# Antibody side chains at an acidic surface of an immunity protein

A tryptophan, the only one in the target, sits in a loop at the site considered here, among other aromatic residues and many carboxylates. The target is a colicin/pyocin immunity protein from Actinomycetes, and the binder is an antibody Fv. All structures and binding effects described here are computed, and none has been measured.

Target sequence: MSERERLIEIVQRLMDGDYSSEEEVDSLVAEFQGGVLDPAATELIFWSTDHFDHEPTAAEVVDRALSYSPIEL

Starting binder: VH: EVQLVESGGGLVKPGGSLRLSCAASGFDFERAIMNWVRQAPGKGLEWVGRIRSKTFNYPTDYAAPVKGRFTISRDDSKNTLYLQMNSLKSEDTAVYYCTTIRRGLPTGELYYYWGQGTLVTVSS VL: QSVLTQPPSVSGAPGQRVTISCTGSSSNIGAGYNVYWYQQLPGTAPKLIIYGSNKRPSGVPDRFSASKSGPSASLAITGLQAEDEADYYCQSYDSSLNHRMVFGTGTKVTVL

Structure prediction before any mutation:
Amino acid sequence: MSERERLIEIVQRLMDGDYSSEEEVDSLVAEFQGGVLDPAATELIFWSTDHFDHEPTAAEVVDRALSYSPIEL
Amino acid sequence: EVQLVESGGGLVKPGGSLRLSCAASGFDFERAIMNWVRQAPGKGLEWVGRIRSKTFNYPTDYAAPVKGRFTISRDDSKNTLYLQMNSLKSEDTAVYYCTTIRRGLPTGELYYYWGQGTLVTVSS
Amino acid sequence: QSVLTQPPSVSGAPGQRVTISCTGSSSNIGAGYNVYWYQQLPGTAPKLIIYGSNKRPSGVPDRFSASKSGPSASLAITGLQAEDEADYYCQSYDSSLNHRMVFGTGTKVTVL
Repeated sequence: MSERERLIEIVQRLMDGDYSSEEEVDSLVAEFQGGVLDPAATELIFWSTDHFDHEPTAAEVVDRALSYSPIEL
Repeated sequence: EVQLVESGGGLVKPGGSLRLSCAASGFDFERAIMNWVRQAPGKGLEWVGRIRSKTFNYPTDYAAPVKGRFTISRDDSKNTLYLQMNSLKSEDTAVYYCTTIRRGLPTGELYYYWGQGTLVTVSS
Repeated sequence: QSVLTQPPSVSGAPGQRVTISCTGSSSNIGAGYNVYWYQQLPGTAPKLIIYGSNKRPSGVPDRFSASKSGPSASLAITGLQAEDEADYYCQSYDSSLNHRMVFGTGTKVTVL
């Protein structure tokens, strides 16, 4: 399973509410955040309507998070 | 509680103009993407257009049959969405709804909210 | 202009199961976008009965269920009741149309 595919699976679980505890949510969020450079990556999941003009797919969330470009000096 | 209330519908002759309003409450309107959807009598739901939020600097998109004739705008200080309809045609006769997608409380799940609609009749 | 195709009508006797198909394409449902279902009683605004392709809002009976597979979605009503007689619409998004809302053609459910 590729890193992208793993991140999509994580995001899909979070979007679906496919977890049983707050500890499981925190673990999924930490794994997702650790796999991307976007410091606002979790907002793409939980505040998606502020970041997209439609309800995104899990793949769209991951691809947005992976395409983040830090500012170069 | 989320509420959307459309107003400004009525009878207008072909070629005329009408301005619809959608008053919003119960959510952060400034961050919301807003849609207009219409339904001609006895017909299905038809997307009219949308206006994106302040975050995107308010871009608009329109369905082909209304492009160039209809203008969507918003006033975030009044929590109000507008639809300016010019050069009206008989085929614009419909109930007009505003709708938005937001997270429902307390779960944060996504939900579509709809107003009750306002009737626009374009007739000689 | 409808992008999603539904049968114009379905019917069933009280207590029976009916299903409503919603056929899209690779740019909408087939791209993985969620499907929403609306019930519209005569003279009223559409009411959301399914979101997230298979989830019910609070207050919607569990005899309504939905699923999607590939470019298609389906709404099922079990234990059909007289008050279920209404028009039903599916809705999704379409990436080829700048992610605008796209609606199904609508299905009238008749209770015999």

Numbering is sequential along each chain. Binder residues carry VH or VL, and unprefixed residues belong to the target. Each round alters the incumbent, the best design so far, and is compared with it.

## VH F56R and VL Y93K

Together, VH F56R in CDR-H2 and VL Y93K in CDR-L3 are predicted to impair binding. In the starting design, VH Phe56 packs against His51, and VL Tyr93 against His54 and Glu55. Both rings give way to flexible cations, and the variant cannot be placed reliably, so neither change can be singled out.

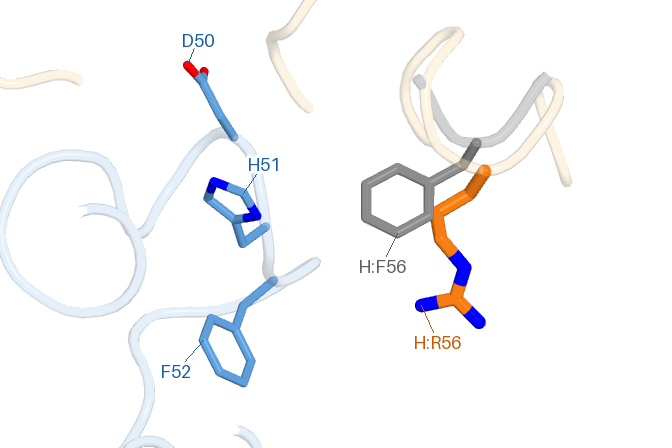
VH F56R near Asp50, His51 and Phe52, overlaid on the earlier pose, with the old side chain gray, the new one orange and target residues blue. Dashes in these pictures mark polar contacts in a single prediction; the description keeps to bonds found in a majority of the models.

## VL Y33K

With VL Y33K in CDR-L1, the modelled interaction gets weaker. The tyrosine lies against His54, Thr57 and Glu60 and hydrogen-bonds to the last. Lysine could in principle pair with that glutamate, but no dependable binding geometry emerges, suggesting that charge cannot replace the ring.

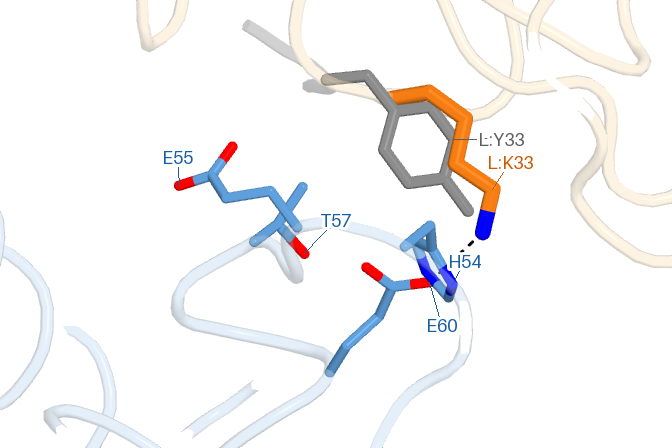
VL Y33K with His54, Glu55, Thr57 and Glu60.

## VL Y93K

On its own, VL Y93K is predicted to impair binding, and the pose is again uncertain. This change therefore needs no help from VH F56R to do harm, probably because His54 and Glu55 lose a broad packing surface.

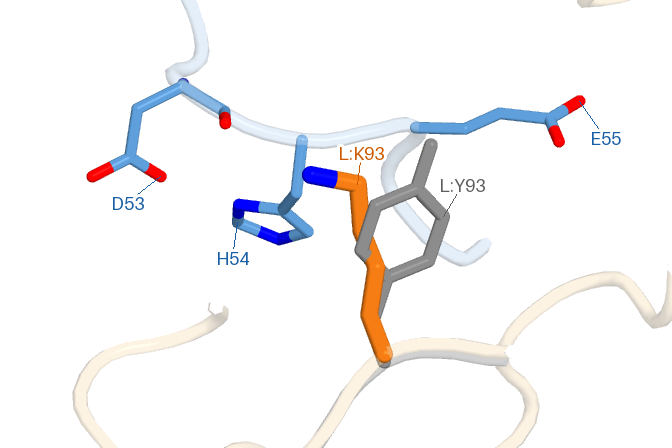
VL Y93K overlaid on the earlier pose, beside Asp53, His54 and Glu55.

## VL K55Y

The change VL K55Y in CDR-L2 is predicted to improve binding and is carried forward. Lysine offers only a hydrogen bond to the Asp16 backbone. Tyrosine packs against Asp16, Gly17 and Tyr19 and hydrogen-bonds to Tyr19 and the Leu14 backbone, so its flat ring and polar tip appear well matched to this helix end and loop.

The pose also shifts. At Asp53, VH Arg52 gains a backbone hydrogen bond and VH Phe56 gains packing, while VH Ile33 loses its contact and VH Arg50 its salt bridge. VH Arg103 releases the Phe46 backbone.

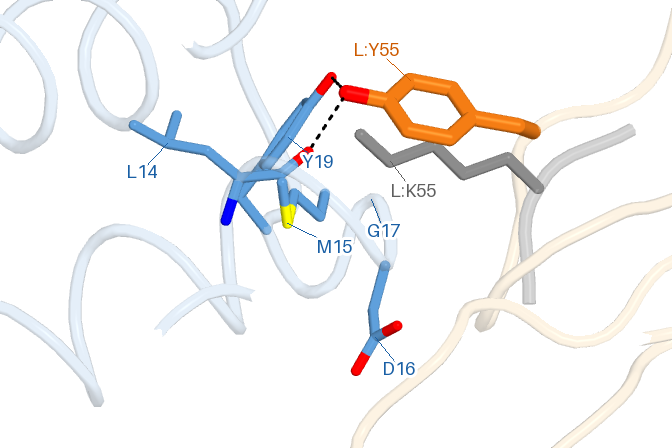
VL K55Y with Leu14, Met15, Asp16, Gly17 and Tyr19, the old binder overlaid on the new pose.

## VL Y55L

The modelled interaction weakens with VL Y55L. Leucine touches only Gly17 and cannot make the tyrosine's hydrogen bonds, so hydrophobicity alone seems insufficient here.

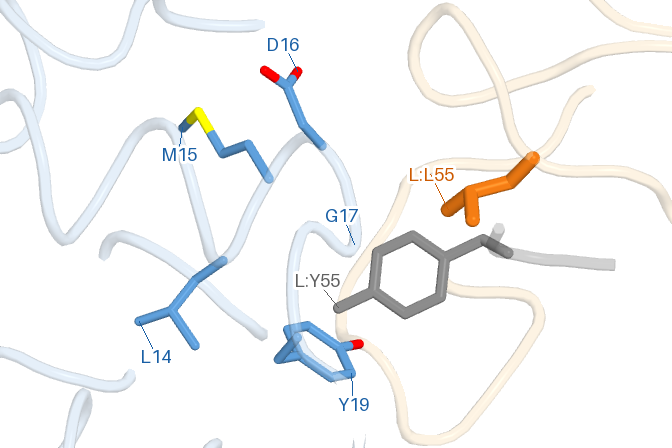
VL Y55L with Leu14, Met15, Asp16, Gly17 and Tyr19.

## VL N34Q

After VL N34Q in CDR-L1, the modelled interaction gets stronger, and the variant becomes the incumbent. The amide exchanges a hydrogen bond to Glu55 for one to the Met15 backbone, while VH Ile33 loses contact with Thr49. The extra methylene plausibly lets it reach the segment that VL Tyr55 already holds.

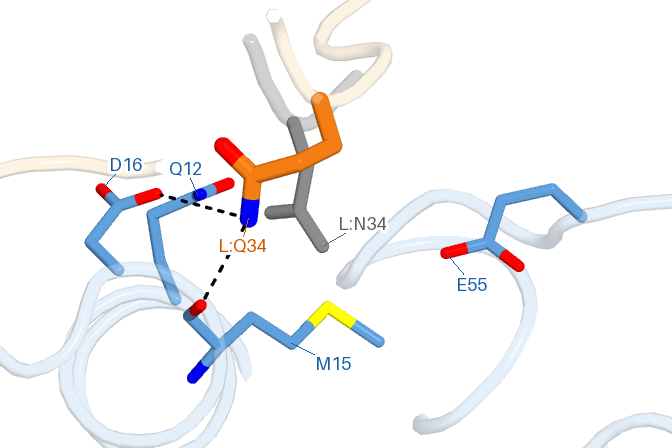
VL N34Q among Gln12, Met15, Asp16 and Glu55.

## VH G108I and VL Y36W

Combining VH G108I in CDR-H3 with VL Y36W in CDR-L1 is predicted to impair binding severely. The glycine has no stable target contact, whereas the tyrosine hydrogen-bonds to Glu55. The variant's placement is unresolved; the missing hydroxyl or the added bulk at either position could be responsible.

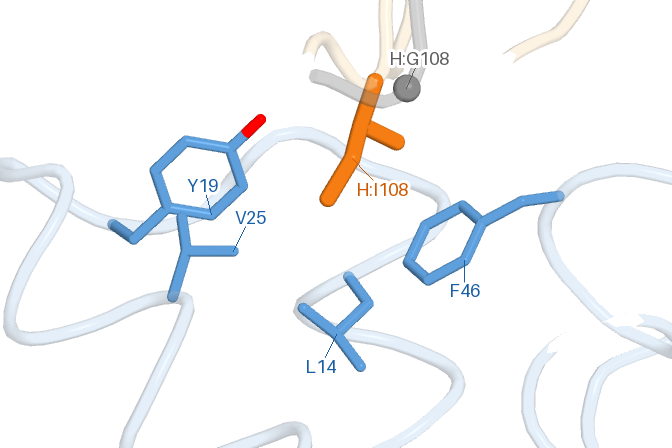
VH G108I with Leu14, Tyr19, Val25 and Phe46.

## VL Y55K

The reversion VL Y55K is predicted to impair binding. Tyrosine by now also packs against Met15, whereas lysine keeps only a contact with Gly17. Like leucine, it seems unable to supply the combined packing and hydrogen bonding.

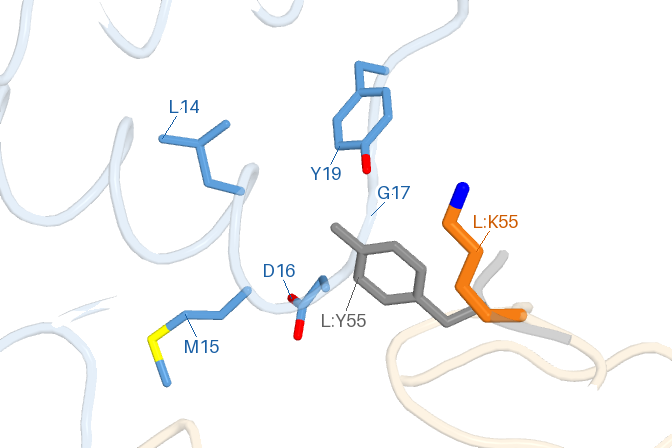
VL Y55K with Leu14, Met15, Asp16, Gly17 and Tyr19.

## VH I33G and VL G32Y

With VH I33G in CDR-H1 and VL G32Y in CDR-L1, the modelled interaction gets much weaker. VH Ile33, which in the incumbent rests against Asp53, leaves no lasting contact once reduced to glycine. VL position 32 merely grazes Gln12 and Thr57 with either residue. Lost packing is a plausible cause, though replacing the VL glycine could also strain its loop.

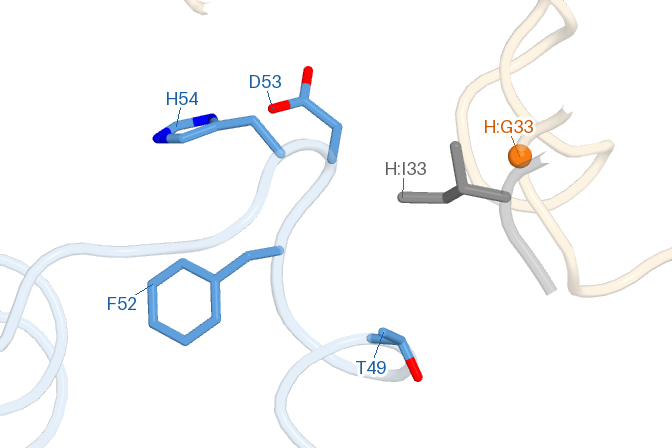
VH I33G with Thr49, Phe52, Asp53 and His54.

## VH L105Y and VL G32V

A large loss in predicted binding follows VH L105Y in CDR-H3 together with VL G32V. The leucine packs against Trp47 and the glycine lies at the interface margin, but the variant yields no trustworthy arrangement. Both replacements of VL Gly32 accompany large losses, although neither is tested alone.

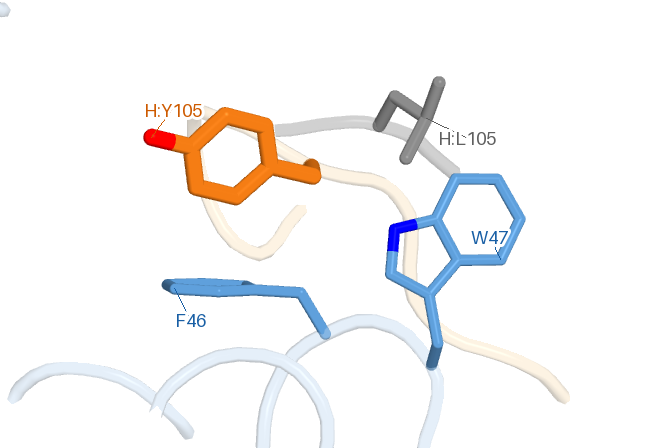
VH L105Y beside Phe46 and Trp47.

## VH G104I and VL S53K

The pair VH G104I in CDR-H3 and VL S53K in CDR-L2 is predicted to improve binding, and both changes are kept. VH position 104 only brushes Phe46, before and after. At VL position 53, the main-chain hydrogen bond to Asp16 persists and another to that backbone disappears, while lysine adds packing and a salt bridge with Asp18. That charge pairing is an attractive explanation, but the two changes are not separated.

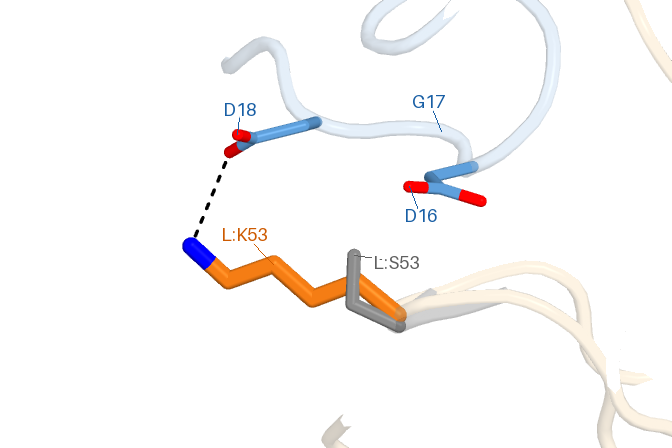
VL S53K with Asp16, Gly17 and Asp18.

## VH L105G

The change VH L105G leaves predicted binding essentially unchanged, and the incumbent stays. The leucine now makes only marginal contact with Phe46, and glycine forms a main-chain hydrogen bond to that residue. The side chain appears dispensable at this stage.

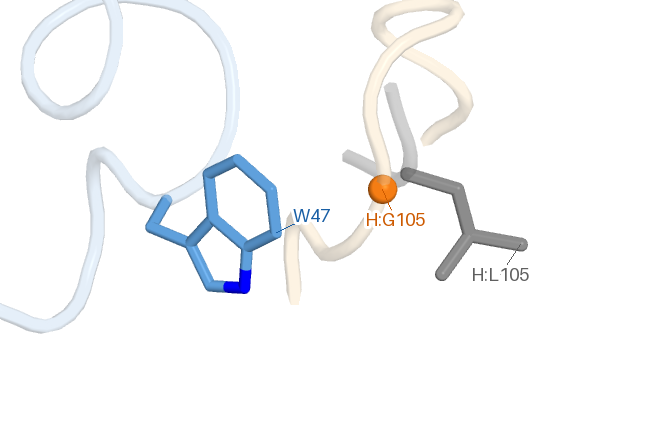
VH L105G beside Trp47.

## VH T107V and VL Y93R

The modelled interaction becomes far weaker with VH T107V in CDR-H3 and VL Y93R. The threonine scarcely reaches Tyr19, while the tyrosine packs against Glu55; the variant has no well-defined pose. The result echoes lysine at VL position 93, although losing the threonine hydroxyl may contribute.

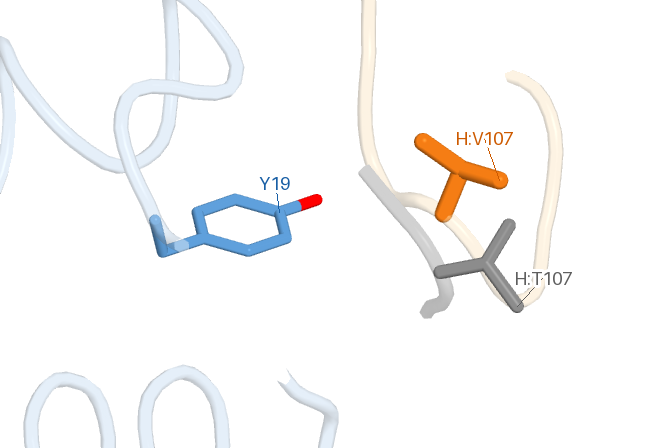
VH T107V overlaid on the earlier pose, near Tyr19.

## VH R102Q and VH G108M

With VH R102Q and VH G108M, both in CDR-H3, the modelled interaction stays about the same, and neither is retained. VH position 102 stays without a steady partner, while methionine adds packing against Leu14 and Phe46. VH Arg103 gains hydrogen bonds to the Ile45 and Phe46 backbones, but VH Phe56 loses His51. These gains and losses may cancel.

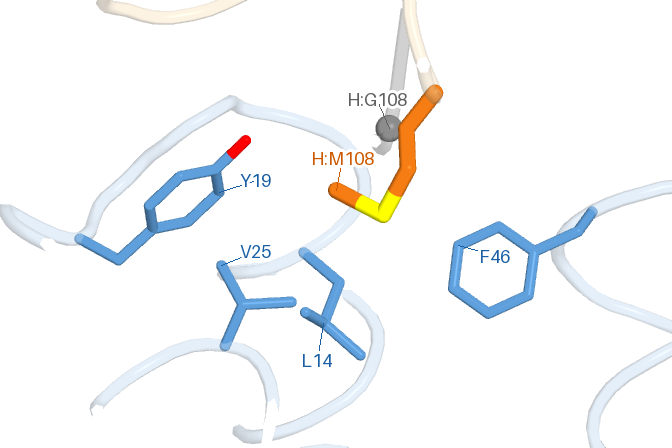
VH G108M with Leu14, Tyr19, Val25 and Phe46.

## VH F56K

By itself, VH F56K is predicted to impair binding greatly. Phenylalanine spans His51, Phe52 and Asp53, whereas lysine touches only Asp53 and forms no salt bridge. New packing between VL Gln34 and Met15 does not compensate for what is probably the loss of ring-to-ring contact.

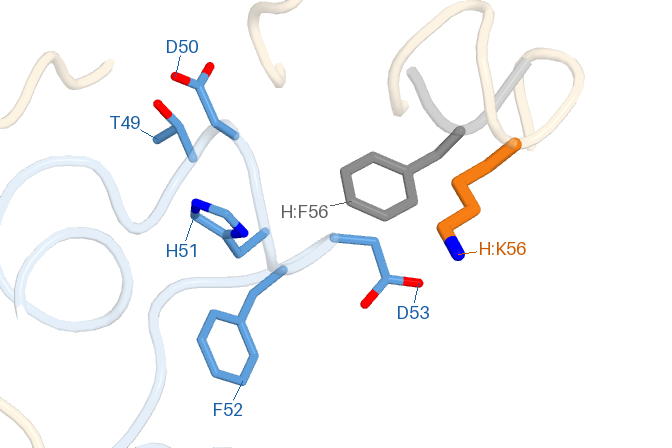
VH F56K with Thr49, Asp50, His51, Phe52 and Asp53.

## VH F56E and VL K53Y

Under VH F56E and VL K53Y, the modelled interaction weakens sharply. Glutamate likewise retains only Asp53, now placing like charges together. The VL tyrosine keeps the main-chain bond to Asp16 and packs against it, but gives up the salt bridge with Asp18. Either loss could matter.

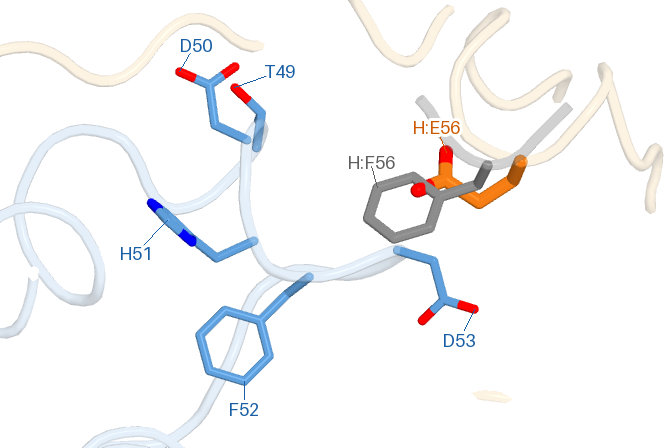
VH F56E with Thr49, Asp50, His51, Phe52 and Asp53.

## The final design

The best design carries VH G104I, VL N34Q, VL S53K and VL K55Y. It is predicted to bind much more strongly than the starting design, with moderate confidence in the modelled interface.

Final binder: VH: EVQLVESGGGLVKPGGSLRLSCAASGFDFERAIMNWVRQAPGKGLEWVGRIRSKTFNYPTDYAAPVKGRFTISRDDSKNTLYLQMNSLKSEDTAVYYCTTIRRILPTGELYYYWGQGTLVTVSS VL: QSVLTQPPSVSGAPGQRVTISCTGSSSNIGAGYQVYWYQQLPGTAPKLIIYGKNYRPSGVPDRFSASKSGPSASLAITGLQAEDEADYYCQSYDSSLNHRMVFGTGTKVTVL

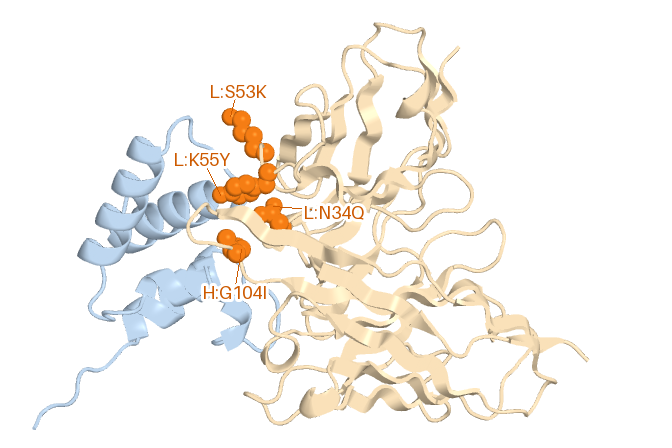
The final complex, with the target pale blue, the binder pale orange and side chains that differ from the start as orange spheres.

## What the target asks of a binder

Along Leu14 to Tyr19, the predictions favor tyrosine at VL position 55 for packing and hydrogen bonding, and glutamine at VL position 34 to reach Met15 and Asp16. VL Lys53 pairs with Asp18, though its benefit is seen only alongside VH Ile104. VL Asn54 and the framework residue VL Lys68 further secure Asp16.

From His51 to Thr57, they favor keeping the rings: VH Phe56 against His51 and Phe52, VL Tyr93 against Glu55, and VL Tyr33 against Thr57. Supporting contacts run from VL Tyr36 to Glu55 and from VH Ile33 and VL His99 to His54, while VH Arg31 and VH Arg52 form salt bridges with Asp50 and Asp53.

The predictions chiefly discourage trading an interface ring for a charge simply because the target is acidic. More tentatively, they argue against enlarging VL Gly32 or VL Tyr36 and against removing the VH Ile33 side chain. Positive charge appears best placed where it reaches a carboxylate without displacing aromatic packing.